The target is a Rap1a immunity protein domain-containing protein from Bordetella, with the sequence: MALPAPRRLTAALMLLAASAVQAQQPPRTYSFSGAELLTALEGNMPSGIADTTQRQRYSSTYAQAYIVGVADLTQGRLWCTKTGVLPHELSDRVHTFLQDQPASALRGNAGTLTGQALRQAFPCAAAATGKR

The starting binder is a nanobody (VHH), with the sequence: QVQLQESGGGLVQAGGSLRLSCAASGSTSRIKIMGWYRQAPGKEREFVAGITYFEYTRYADSVKGRFTISRDNDTVYLQMNSLKPEDTAVYYCAALLRYSSDLSVPYDYWGQGTQVTVSS

The predicted pose of the binder on its target:
């Protein structure tokens, strides 16, 4: 069976072009820190948004959405509520917790720190005894 | 050290509206809650409204539906609509440097107050 050489050459050129595009952008792992979450909550997360007001809103909303995601995943295991909690109270509790952390703790994972903040503010009966 | 400066008080006829403002200055980065209290002559100071950093709000029952608290950075506002003679009081802005889900707790810093007078 004859292999079509033009398709192999075309595929090689496409792969080289894709590699060049990837090499122009910094690699991204998503390891959001407590410090980055705190910065975002306060409206100061870096972005490509030029308008200051819209940038601040994006930053704060991003951080609040991050917190809600962690809360949704961990409710009933790390933190509990009898009557529900509004999203902005979750953010107020996490914001207060992060502001109280030393800089060394803030280098830790934002999701872990969010979970710690929620457990402190809204302990489960089992979590109050040290059980996960 | 937090300083609070109220403005926007005055005399208004019943059914009218006023908008109070309170600017916080000084070491404001730790302010968790801002609120409004009022004190009528011969009465105890009472909670009116409070707002957290992320805009959770609470109101006294006597003002629900008529008053709206809002916040823009370190400035808090109280929009007072459908004013009644019973709303006549000195209105105080307050700031709390710790979080509490009960926004009617004692606050750490207080303004000098602004007079609101609602005539019949």
């Amino acid at each position: 069976m004859a292999l079509p050489a033009p398709r192999r050459l075309t595929a090689a050129l496409m792969l080289l072009a894709a590699s060049a595009v990837q090499a122009q952008q910094p690699p991204r792992t998503y390891s959001f820190s407590g410090a980055e979450l705190l910065t975002a909550l306060e409206g100061n997360m870096p972005s490509g948004i030029a308008d200051t007001t819209q940038r601040q809103r994006y930053s704060s909303t991003y951080a609040q959405a991050y917190i809600v995601g962690v809360a949704d995943l961990t409710q009933g295991r790390l933190w509990c509520t009898k009557t529900g909690v509004l999203p902005h109270e979750l953010s107020d509790r996490v914001h207060t917790f992060l502001q109280d952390q030393p800089a060394s703790a803030l280098r830790g994972n934002a999701g872990t720190l969010t979970g710690q903040a929620l457990r402190q503010a809204f302990p489960c009966a089992a979590a109050a005894t040290g059980k996960r | 050290q937090v300083q609070l400066q109220e403005s926007g008080g005055g005399l208004v006829q019943a059914g009218g509206s006023l908008r109070l403002s309170c600017a916080a200055s000084g070491s404001t980065s730790r302010i968790k809650i801002m609120g409004w209290y009022r004190q009528a002559p011969g009465k105890e100071r009472e909670f009116v409204a409070g707002i957290t950093y992320f805009e959770y709000t609470r109101y006294a029952d006597s003002v629900k539906g008529r008053f709206t608290i809002s916040r823009d950075n370190d400035t808090v506002y109280l929009q007072m609509n459908s004013l009644k003679p019973e709303d006549t009081a000195v209105y105080y802005c307050a700031a709390l440097l710790r979080y509490s889900s009960d926004l009617s707790v004692p606050y750490d810093y207080w303004g000098q107050g602004t007079q609101v007078t609602v005539s019949s």

The site is mostly helical. It centres on target residues His88 to Asp100, where the acidic Glu89, Asp92 and Asp100 lie among Arg93, His95, Thr96 and Gln99. Target Leu41 and Gln64 adjoin this stretch, as does Leu86 in a loop. The nanobody meets the Gln99 end with CDR1, the surface around Asp92 with CDR2, and the side bearing Arg93 with CDR3. Numbering is sequential along each chain and follows no antibody scheme.

All structures and changes in binding described here come from prediction, not measurement. Each variant is made from, and compared with, the template, meaning the best design so far.

## Variant 1: Tyr53Asp + Tyr99Ile

In the starting binder, Tyr53 of CDR2 rests on target His95 and hydrogen-bonds through its backbone to Asp92, while Tyr99 of CDR3 lies against target Asp92, Arg93 and Thr96. Replacing them with aspartate and isoleucine is expected to reduce affinity greatly. No reliable binding pose emerges. A new carboxylate near target Glu42 and Asp92 may be unfavourable, but the two replacements cannot be separated.

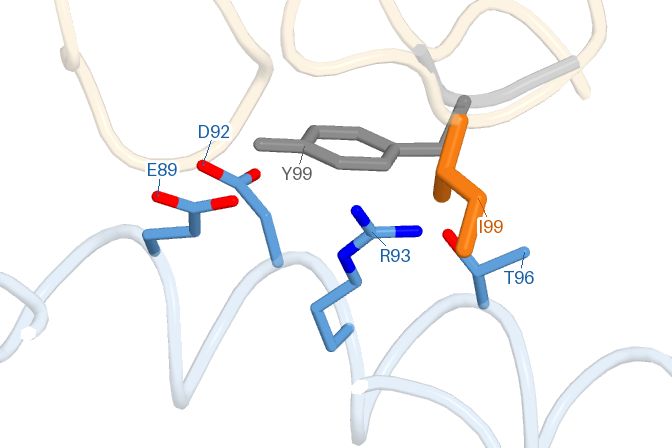
Tyr99Ile laid onto the template's pose, with the old side chain in gray, the new one in orange, and target Glu89, Asp92, Arg93 and Thr96 in blue. Only one of the repeated predictions is pictured each time, with dashes for its possible hydrogen bonds; the text counts only contacts that most of the models share.

## Variant 2: Tyr99Arg + Ser101Asn

Both replacements fall in CDR3, where Tyr99 covers target Asp92, Arg93 and Thr96, and Ser101 only grazes target Glu89 and Arg93. Computed binding goes down sharply, and the binder cannot be placed with confidence. One possible cause is repulsion between the new arginine and target Arg93.

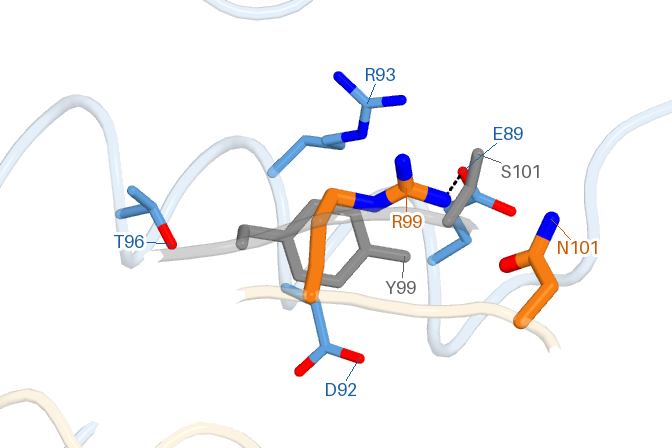
Tyr99Arg + Ser101Asn beside target Glu89, Asp92, Arg93 and Thr96.

## Variant 3: Thr52Trp + Tyr56Lys

In CDR2, Thr52 touches and hydrogen-bonds to target Asp92, and Tyr56 leans on target Leu86. With tryptophan and lysine in their places, predicted affinity falls a long way and no dependable pose remains. The indole may be too large for the space, and lysine is probably a poor substitute for a ring beside leucine.

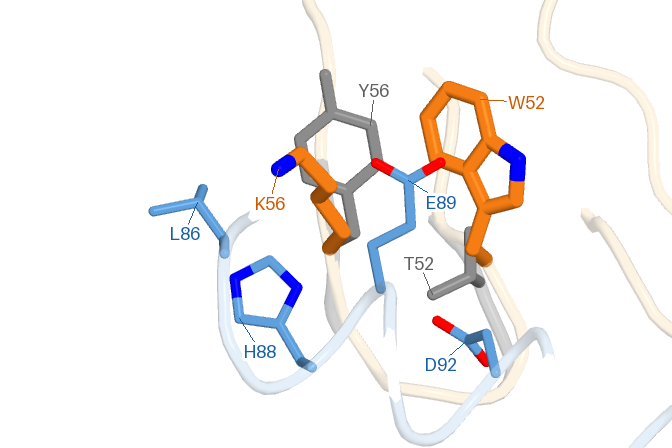
Thr52Trp + Tyr56Lys laid onto the template's pose, near target Leu86, His88, Glu89 and Asp92.

## Variant 4: Thr52Ala + Tyr53Glu

Alanine removes the hydroxyl of binder Thr52, a partner of target Asp92, and glutamate replaces the Tyr53 ring that meets target His95. The result is a large drop in computed binding, with the pose left uncertain. As in variant 1, an acid at position 53 may suit its acidic surroundings poorly, though it is again not tested alone.

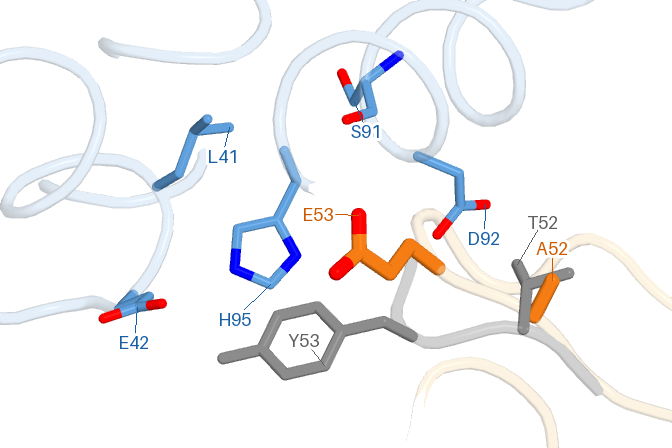
Thr52Ala + Tyr53Glu superimposed on the template's pose, with target Leu41, Glu42, Asp92 and His95.

## Variant 5: Tyr56Ile

Binder Tyr56, which lies against target Leu86, is here the only residue changed. Isoleucine is expected to reduce affinity severely. There is no trustworthy pose to inspect, but the result suggests that hydrophobicity is not enough, and that the reach, flat ring or hydroxyl of tyrosine matters.

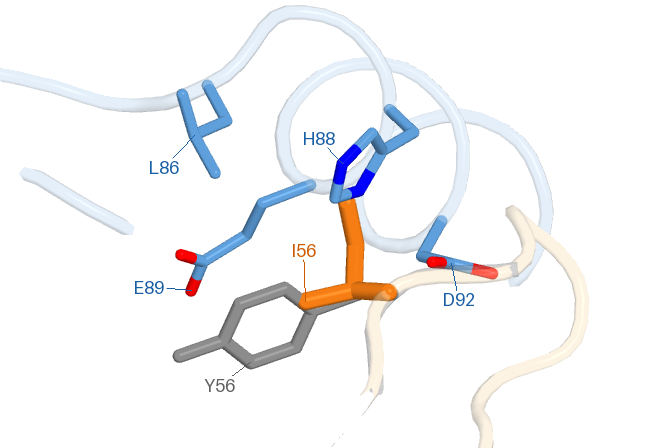
Tyr56Ile laid onto the template's pose, beside target Leu86, His88, Glu89 and Asp92.

## Variant 6: Arg30Asn + Ser101Arg

Arg30 in CDR1 forms a salt bridge with target Asp100, lies along Gln99 and hydrogen-bonds to its backbone. Binder Ser101 makes only glancing contact with target Glu89 and Arg93. Computed binding goes far down when both are replaced, and no clear pose is found. Asparagine cannot keep the salt bridge, and arginine may crowd position 101; either could be responsible.

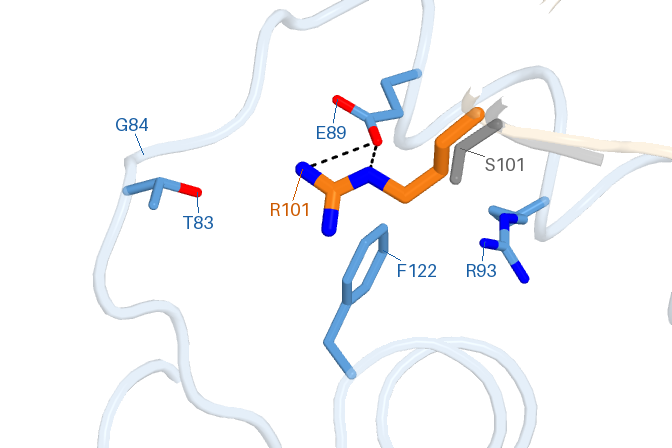
Ser101Arg among target Thr83, Gly84, Glu89, Arg93 and Phe122.

## Variant 7: Tyr99Pro

Proline replaces the CDR3 tyrosine that spans target Asp92, Arg93 and Thr96. This is expected to enhance affinity, and the variant becomes the template.

Pro99 still touches target Arg93 and Thr96 but leaves Asp92. Elsewhere, binder Lys32 gains hydrogen bonds to target His95 and Thr96, and binder Tyr53 reaches target Glu42. Target Asp92 loses its hydrogen bond and close contact with binder Thr52, along with its bond to the backbone of binder Phe54. The tyrosine ring is evidently dispensable, and a compact residue may let the neighbouring loops settle differently on the helix.

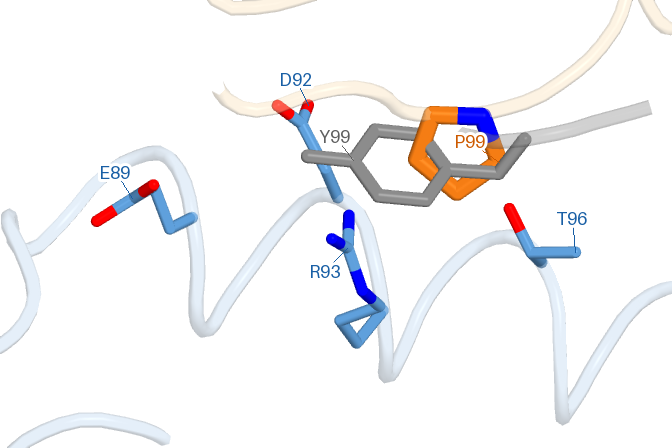
Tyr99Pro facing target Glu89, Asp92, Arg93 and Thr96.

## Variant 8: Arg30Gln + Tyr56Thr

In the Pro99 template, Arg30 still engages target Gln99 and Asp100, and Tyr56 touches target His88 as well as Leu86. Exchanging them for glutamine and threonine lowers computed binding greatly and leaves the complex poorly defined. Loss of the charge, the ring or both could explain this.

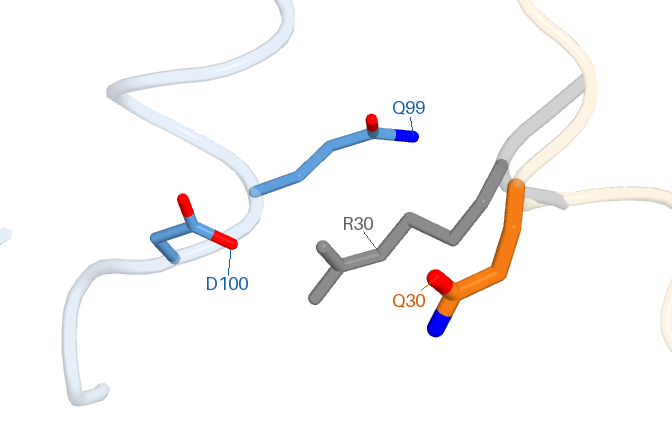
Arg30Gln laid onto the template's pose, next to target Gln99 and Asp100.

## Variant 9: Tyr56Ile

The replacement from variant 5 recurs alongside Pro99, removing the binder ring that contacts target Leu86 and His88. Predicted affinity again falls steeply, without a reliable pose. The same result in two backgrounds strengthens the inference that a branched aliphatic side chain cannot stand in for this tyrosine.

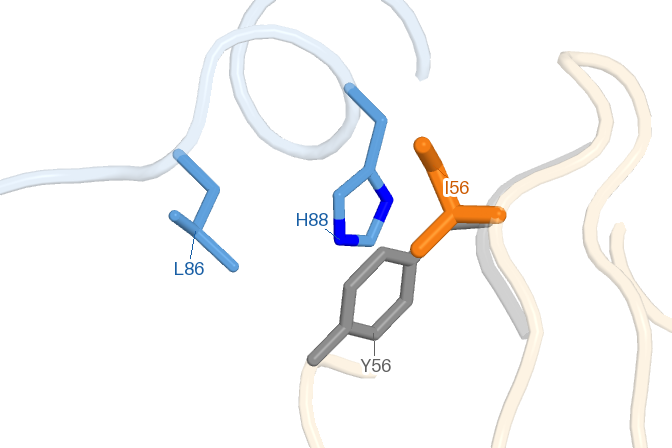
Tyr56Ile with target Leu86 and His88.

## Variant 10: Thr52Val + Pro99Asp

Binder Thr52 now only brushes target His88 and Asp92, while Pro99 sits against target Arg93 and Thr96. Valine and aspartate together send computed binding far down, and the binder's placement becomes uncertain. Although aspartate could in principle pair with target Arg93, the nearby Glu89 and Asp92 may repel it. A cost from valine cannot be excluded.

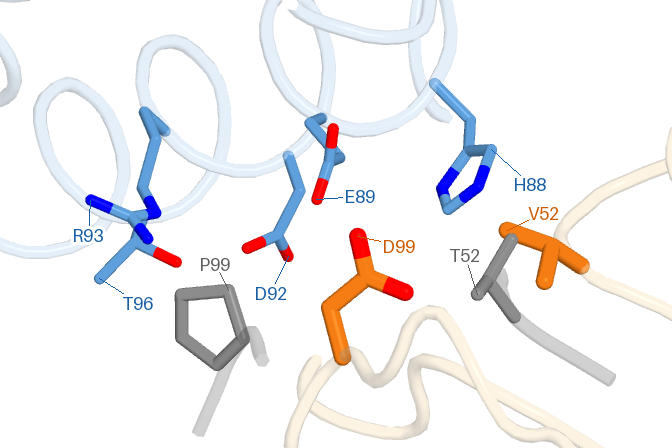
Thr52Val + Pro99Asp near target His88, Glu89, Asp92, Arg93 and Thr96.

## Variant 11: Thr52Ser + Phe54Tyr

Phe54 in CDR2 nestles among target Leu41, Gln64, Ser91, Asp92 and His95. It gains a hydroxyl, while binder Thr52, lightly touching target His88 and Asp92, loses a methyl group. The pair is expected to reduce affinity greatly.

Ser52 contacts target His88, and Tyr54 keeps the ring's neighbours except His95. Binder Tyr53 also parts from target Glu42, and binder Ser101 loses a hydrogen bond to target Glu89. The added hydroxyl may fit poorly and shift the interface, although serine could contribute.

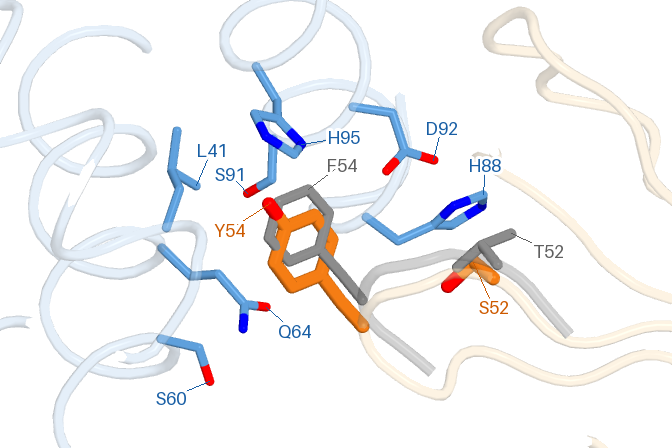
Thr52Ser + Phe54Tyr among target Leu41, Gln64, His88, Ser91, Asp92 and His95.

## Variant 12: Lys32Arg + Pro99Glu

Lys32 in CDR1 hydrogen-bonds to target His95, Thr96 and Gln99, and binder Pro99 adjoins target Arg93 and Thr96. With arginine and glutamate, computed binding drops heavily and no convincing pose results. The broader guanidinium may not reproduce the bonding geometry of lysine, and glutamate, like aspartate before it, brings negative charge near target Asp92.

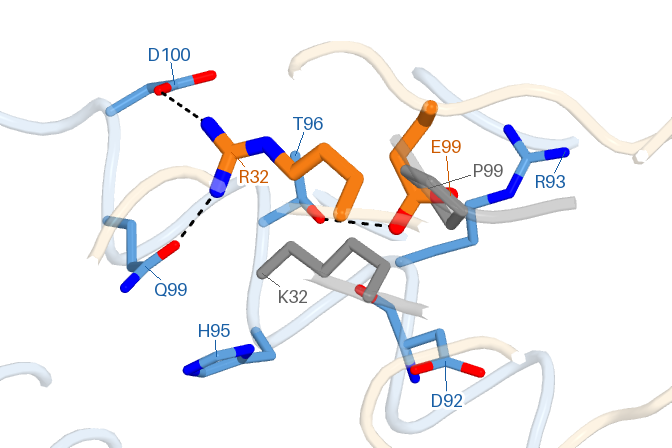
Lys32Arg + Pro99Glu along target Asp92, Arg93, His95, Thr96 and Gln99.

## Variant 13: Phe54Arg

Arginine alone replaces the binder ring enclosed by target Leu41, Gln64, Ser91, Asp92 and His95. A large loss of affinity is predicted. Arg54 forms a salt bridge with target Asp92, hydrogen-bonds to Ser60 and touches His88 and Ser91, but gives up Leu41, Gln64 and His95. Binder Lys32 comes to rest on target His95 while losing its hydrogen bonds to His95 and Thr96. The new polar contacts apparently do not repay the loss of a well-fitted phenyl ring.

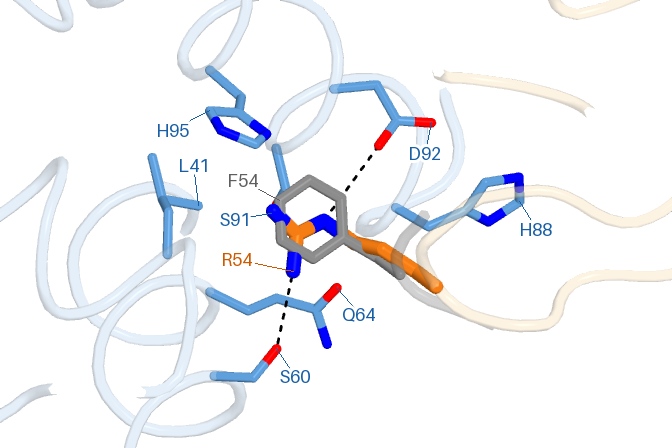
Phe54Arg surrounded by target Leu41, Ser60, Gln64, His88, Ser91, Asp92 and His95.

## Variant 14: Arg30Ser + Tyr53Leu

Serine replaces binder Arg30, the partner of target Gln99 and Asp100, and leucine replaces Tyr53, which contacts target Glu42 and His95. Computed binding goes down steeply, with no credible pose. Every variant lacking Arg30 has fared badly, which suggests that its salt bridge matters, although each carries a second replacement.

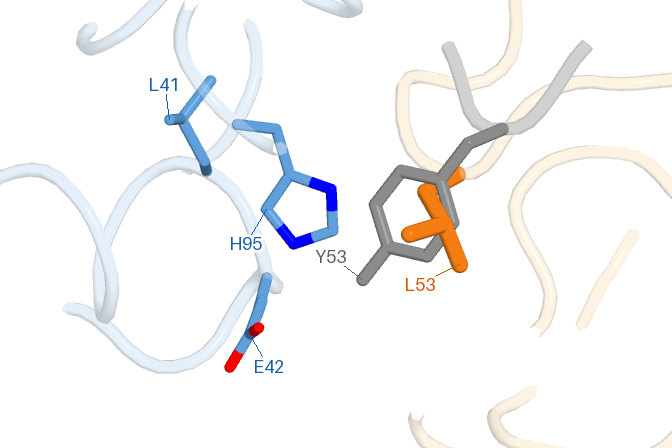
Tyr53Leu beside target Leu41, Glu42 and His95.

## Variant 15: Tyr53Val + Phe54Leu

Two adjacent CDR2 rings become aliphatic: Tyr53, against target Glu42 and His95, and Phe54, between target Leu41, Gln64 and the central helix. Expected affinity is much reduced, and the pose is unresolved. Leucine may fill the phenylalanine's space incompletely, but its effect cannot be distinguished from that of valine.

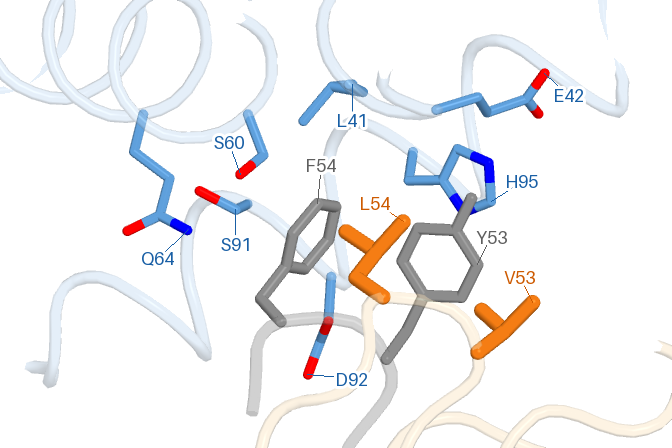
Tyr53Val + Phe54Leu with target Leu41, Glu42, Gln64, Ser91, Asp92 and His95.

## Variant 16: Lys32Ser

This single replacement shortens the CDR1 lysine that lies on target Thr96 and hydrogen-bonds to His95, Thr96 and Gln99. Computed binding falls far below that of the template. Ser32 makes no persistent contact with the target, presumably because it is too short to reach the groups that the lysine amine engages.

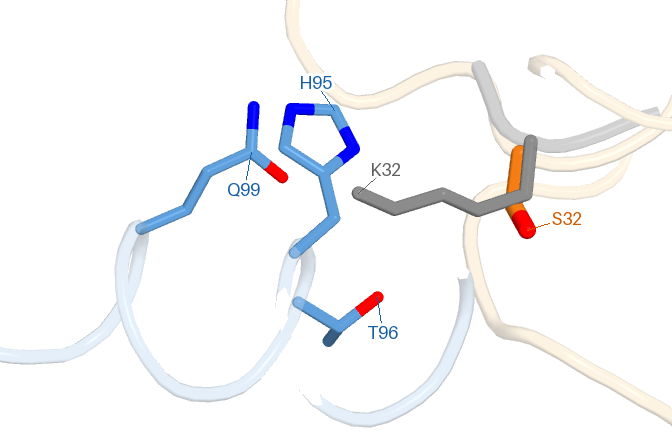
Lys32Ser opposite target His95, Thr96 and Gln99.

## Variant 17: Tyr53Arg + Pro99Gly

Arginine replaces binder Tyr53 at target Glu42 and His95, and glycine replaces binder Pro99 at target Arg93 and Thr96. Computed binding goes up, and both replacements pass into the template.

Arg53 hydrogen-bonds to the backbone of target Leu41, while Gly99 only skims target Glu89, Asp92 and Arg93. Binder Lys32 now presses against target Asp92 and His95 as binder Phe54 withdraws from them, and binder Thr52 meets target His88. Positive charge may suit the acidic surroundings of position 53, though no salt bridge appears there, and glycine may give the loops room to adjust. Neither replacement can be credited alone.

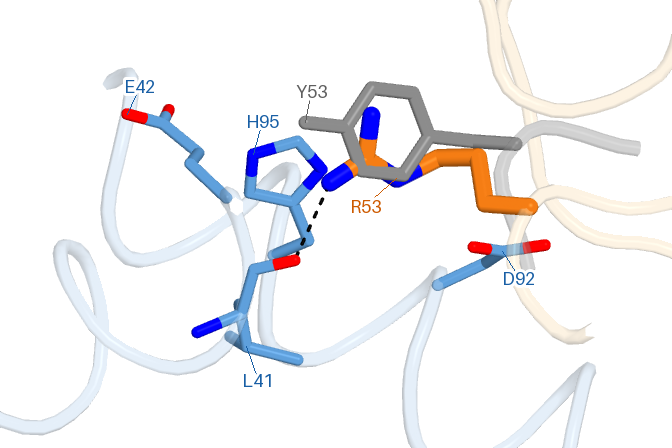
Tyr53Arg near target Leu41, Glu42, Asp92 and His95.

## Variant 18: Ser101Asp + Leu103Ile

In this template, Ser101 of CDR3 lies against target Leu86 and Glu89, hydrogen-bonding to the Leu86 backbone and to Glu89. Binder Leu103 scarcely reaches target His88. Replacing both is expected to reduce affinity greatly, so the template stands.

Asp101 keeps the bonds involving backbone atoms and touches target Val85, but places its carboxylate close to that of target Glu89. Ile103 remains marginal. Binder Phe54 regains target Asp92, while binder Arg53 loses its bond to target Leu41. Charge repulsion is the likeliest cause, although the aspartate is not tested alone.

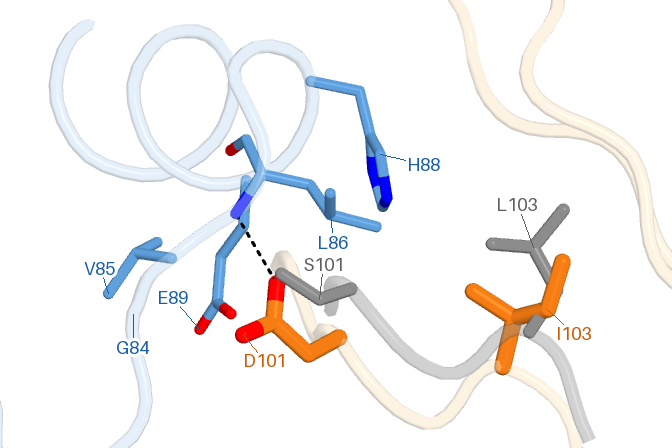
Ser101Asp + Leu103Ile beside target Gly84, Val85, Leu86, His88 and Glu89.

## The resulting design and the target's preferences

The best design overall is variant 17, which differs from the start by Tyr53Arg + Tyr99Gly. Its interface is modelled with confidence, and its computed binding is far stronger than that of the starting nanobody.

Its sequence is: QVQLQESGGGLVQAGGSLRLSCAASGSTSRIKIMGWYRQAPGKEREFVAGITRFEYTRYADSVKGRFTISRDNDTVYLQMNSLKPEDTAVYYCAALLRGSSDLSVPYDYWGQGTQVTVSS

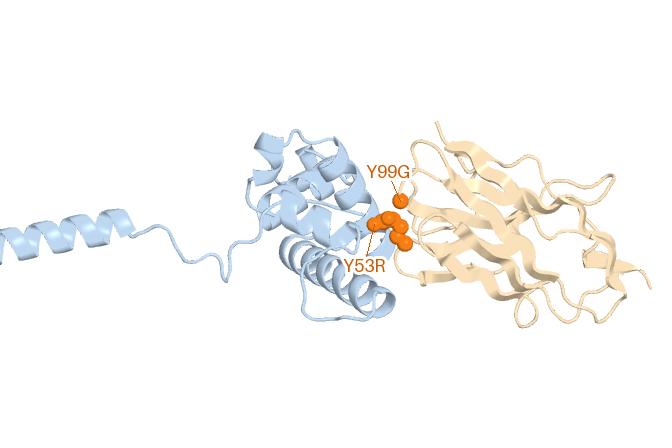
The whole final complex, with the target in pale blue, the binder in pale orange and the side chains that differ from the start as orange spheres.

The predictions favour a binder that joins aromatic contacts from CDR2 to long, basic side chains from CDR1. Single replacements give the firmest evidence. They support phenylalanine at binder position 54, among target Leu41, Gln64 and Ser91; tyrosine at 56, against target His88; and lysine at 32, reaching target His95, Thr96 and Gln99. At binder position 99 a compact, uncharged residue is preferred, whether proline alone or glycine together with Arg53.

Paired replacements lend more tentative support to binder Arg30 opposite target Asp100, Arg53 by the backbone of target Leu41, Thr52 beside target His88, and a small, neutral hydrogen-bonding residue, Ser101, at target Leu86 and Glu89.

The predictions disfavour acidic residues at binder positions 53, 99 and 101, all near target carboxylates, although each was tried only in combination. They also disfavour shortening binder Arg30 or Lys32, and giving up the rings at 54 and 56, even where the exchange offers a new salt bridge.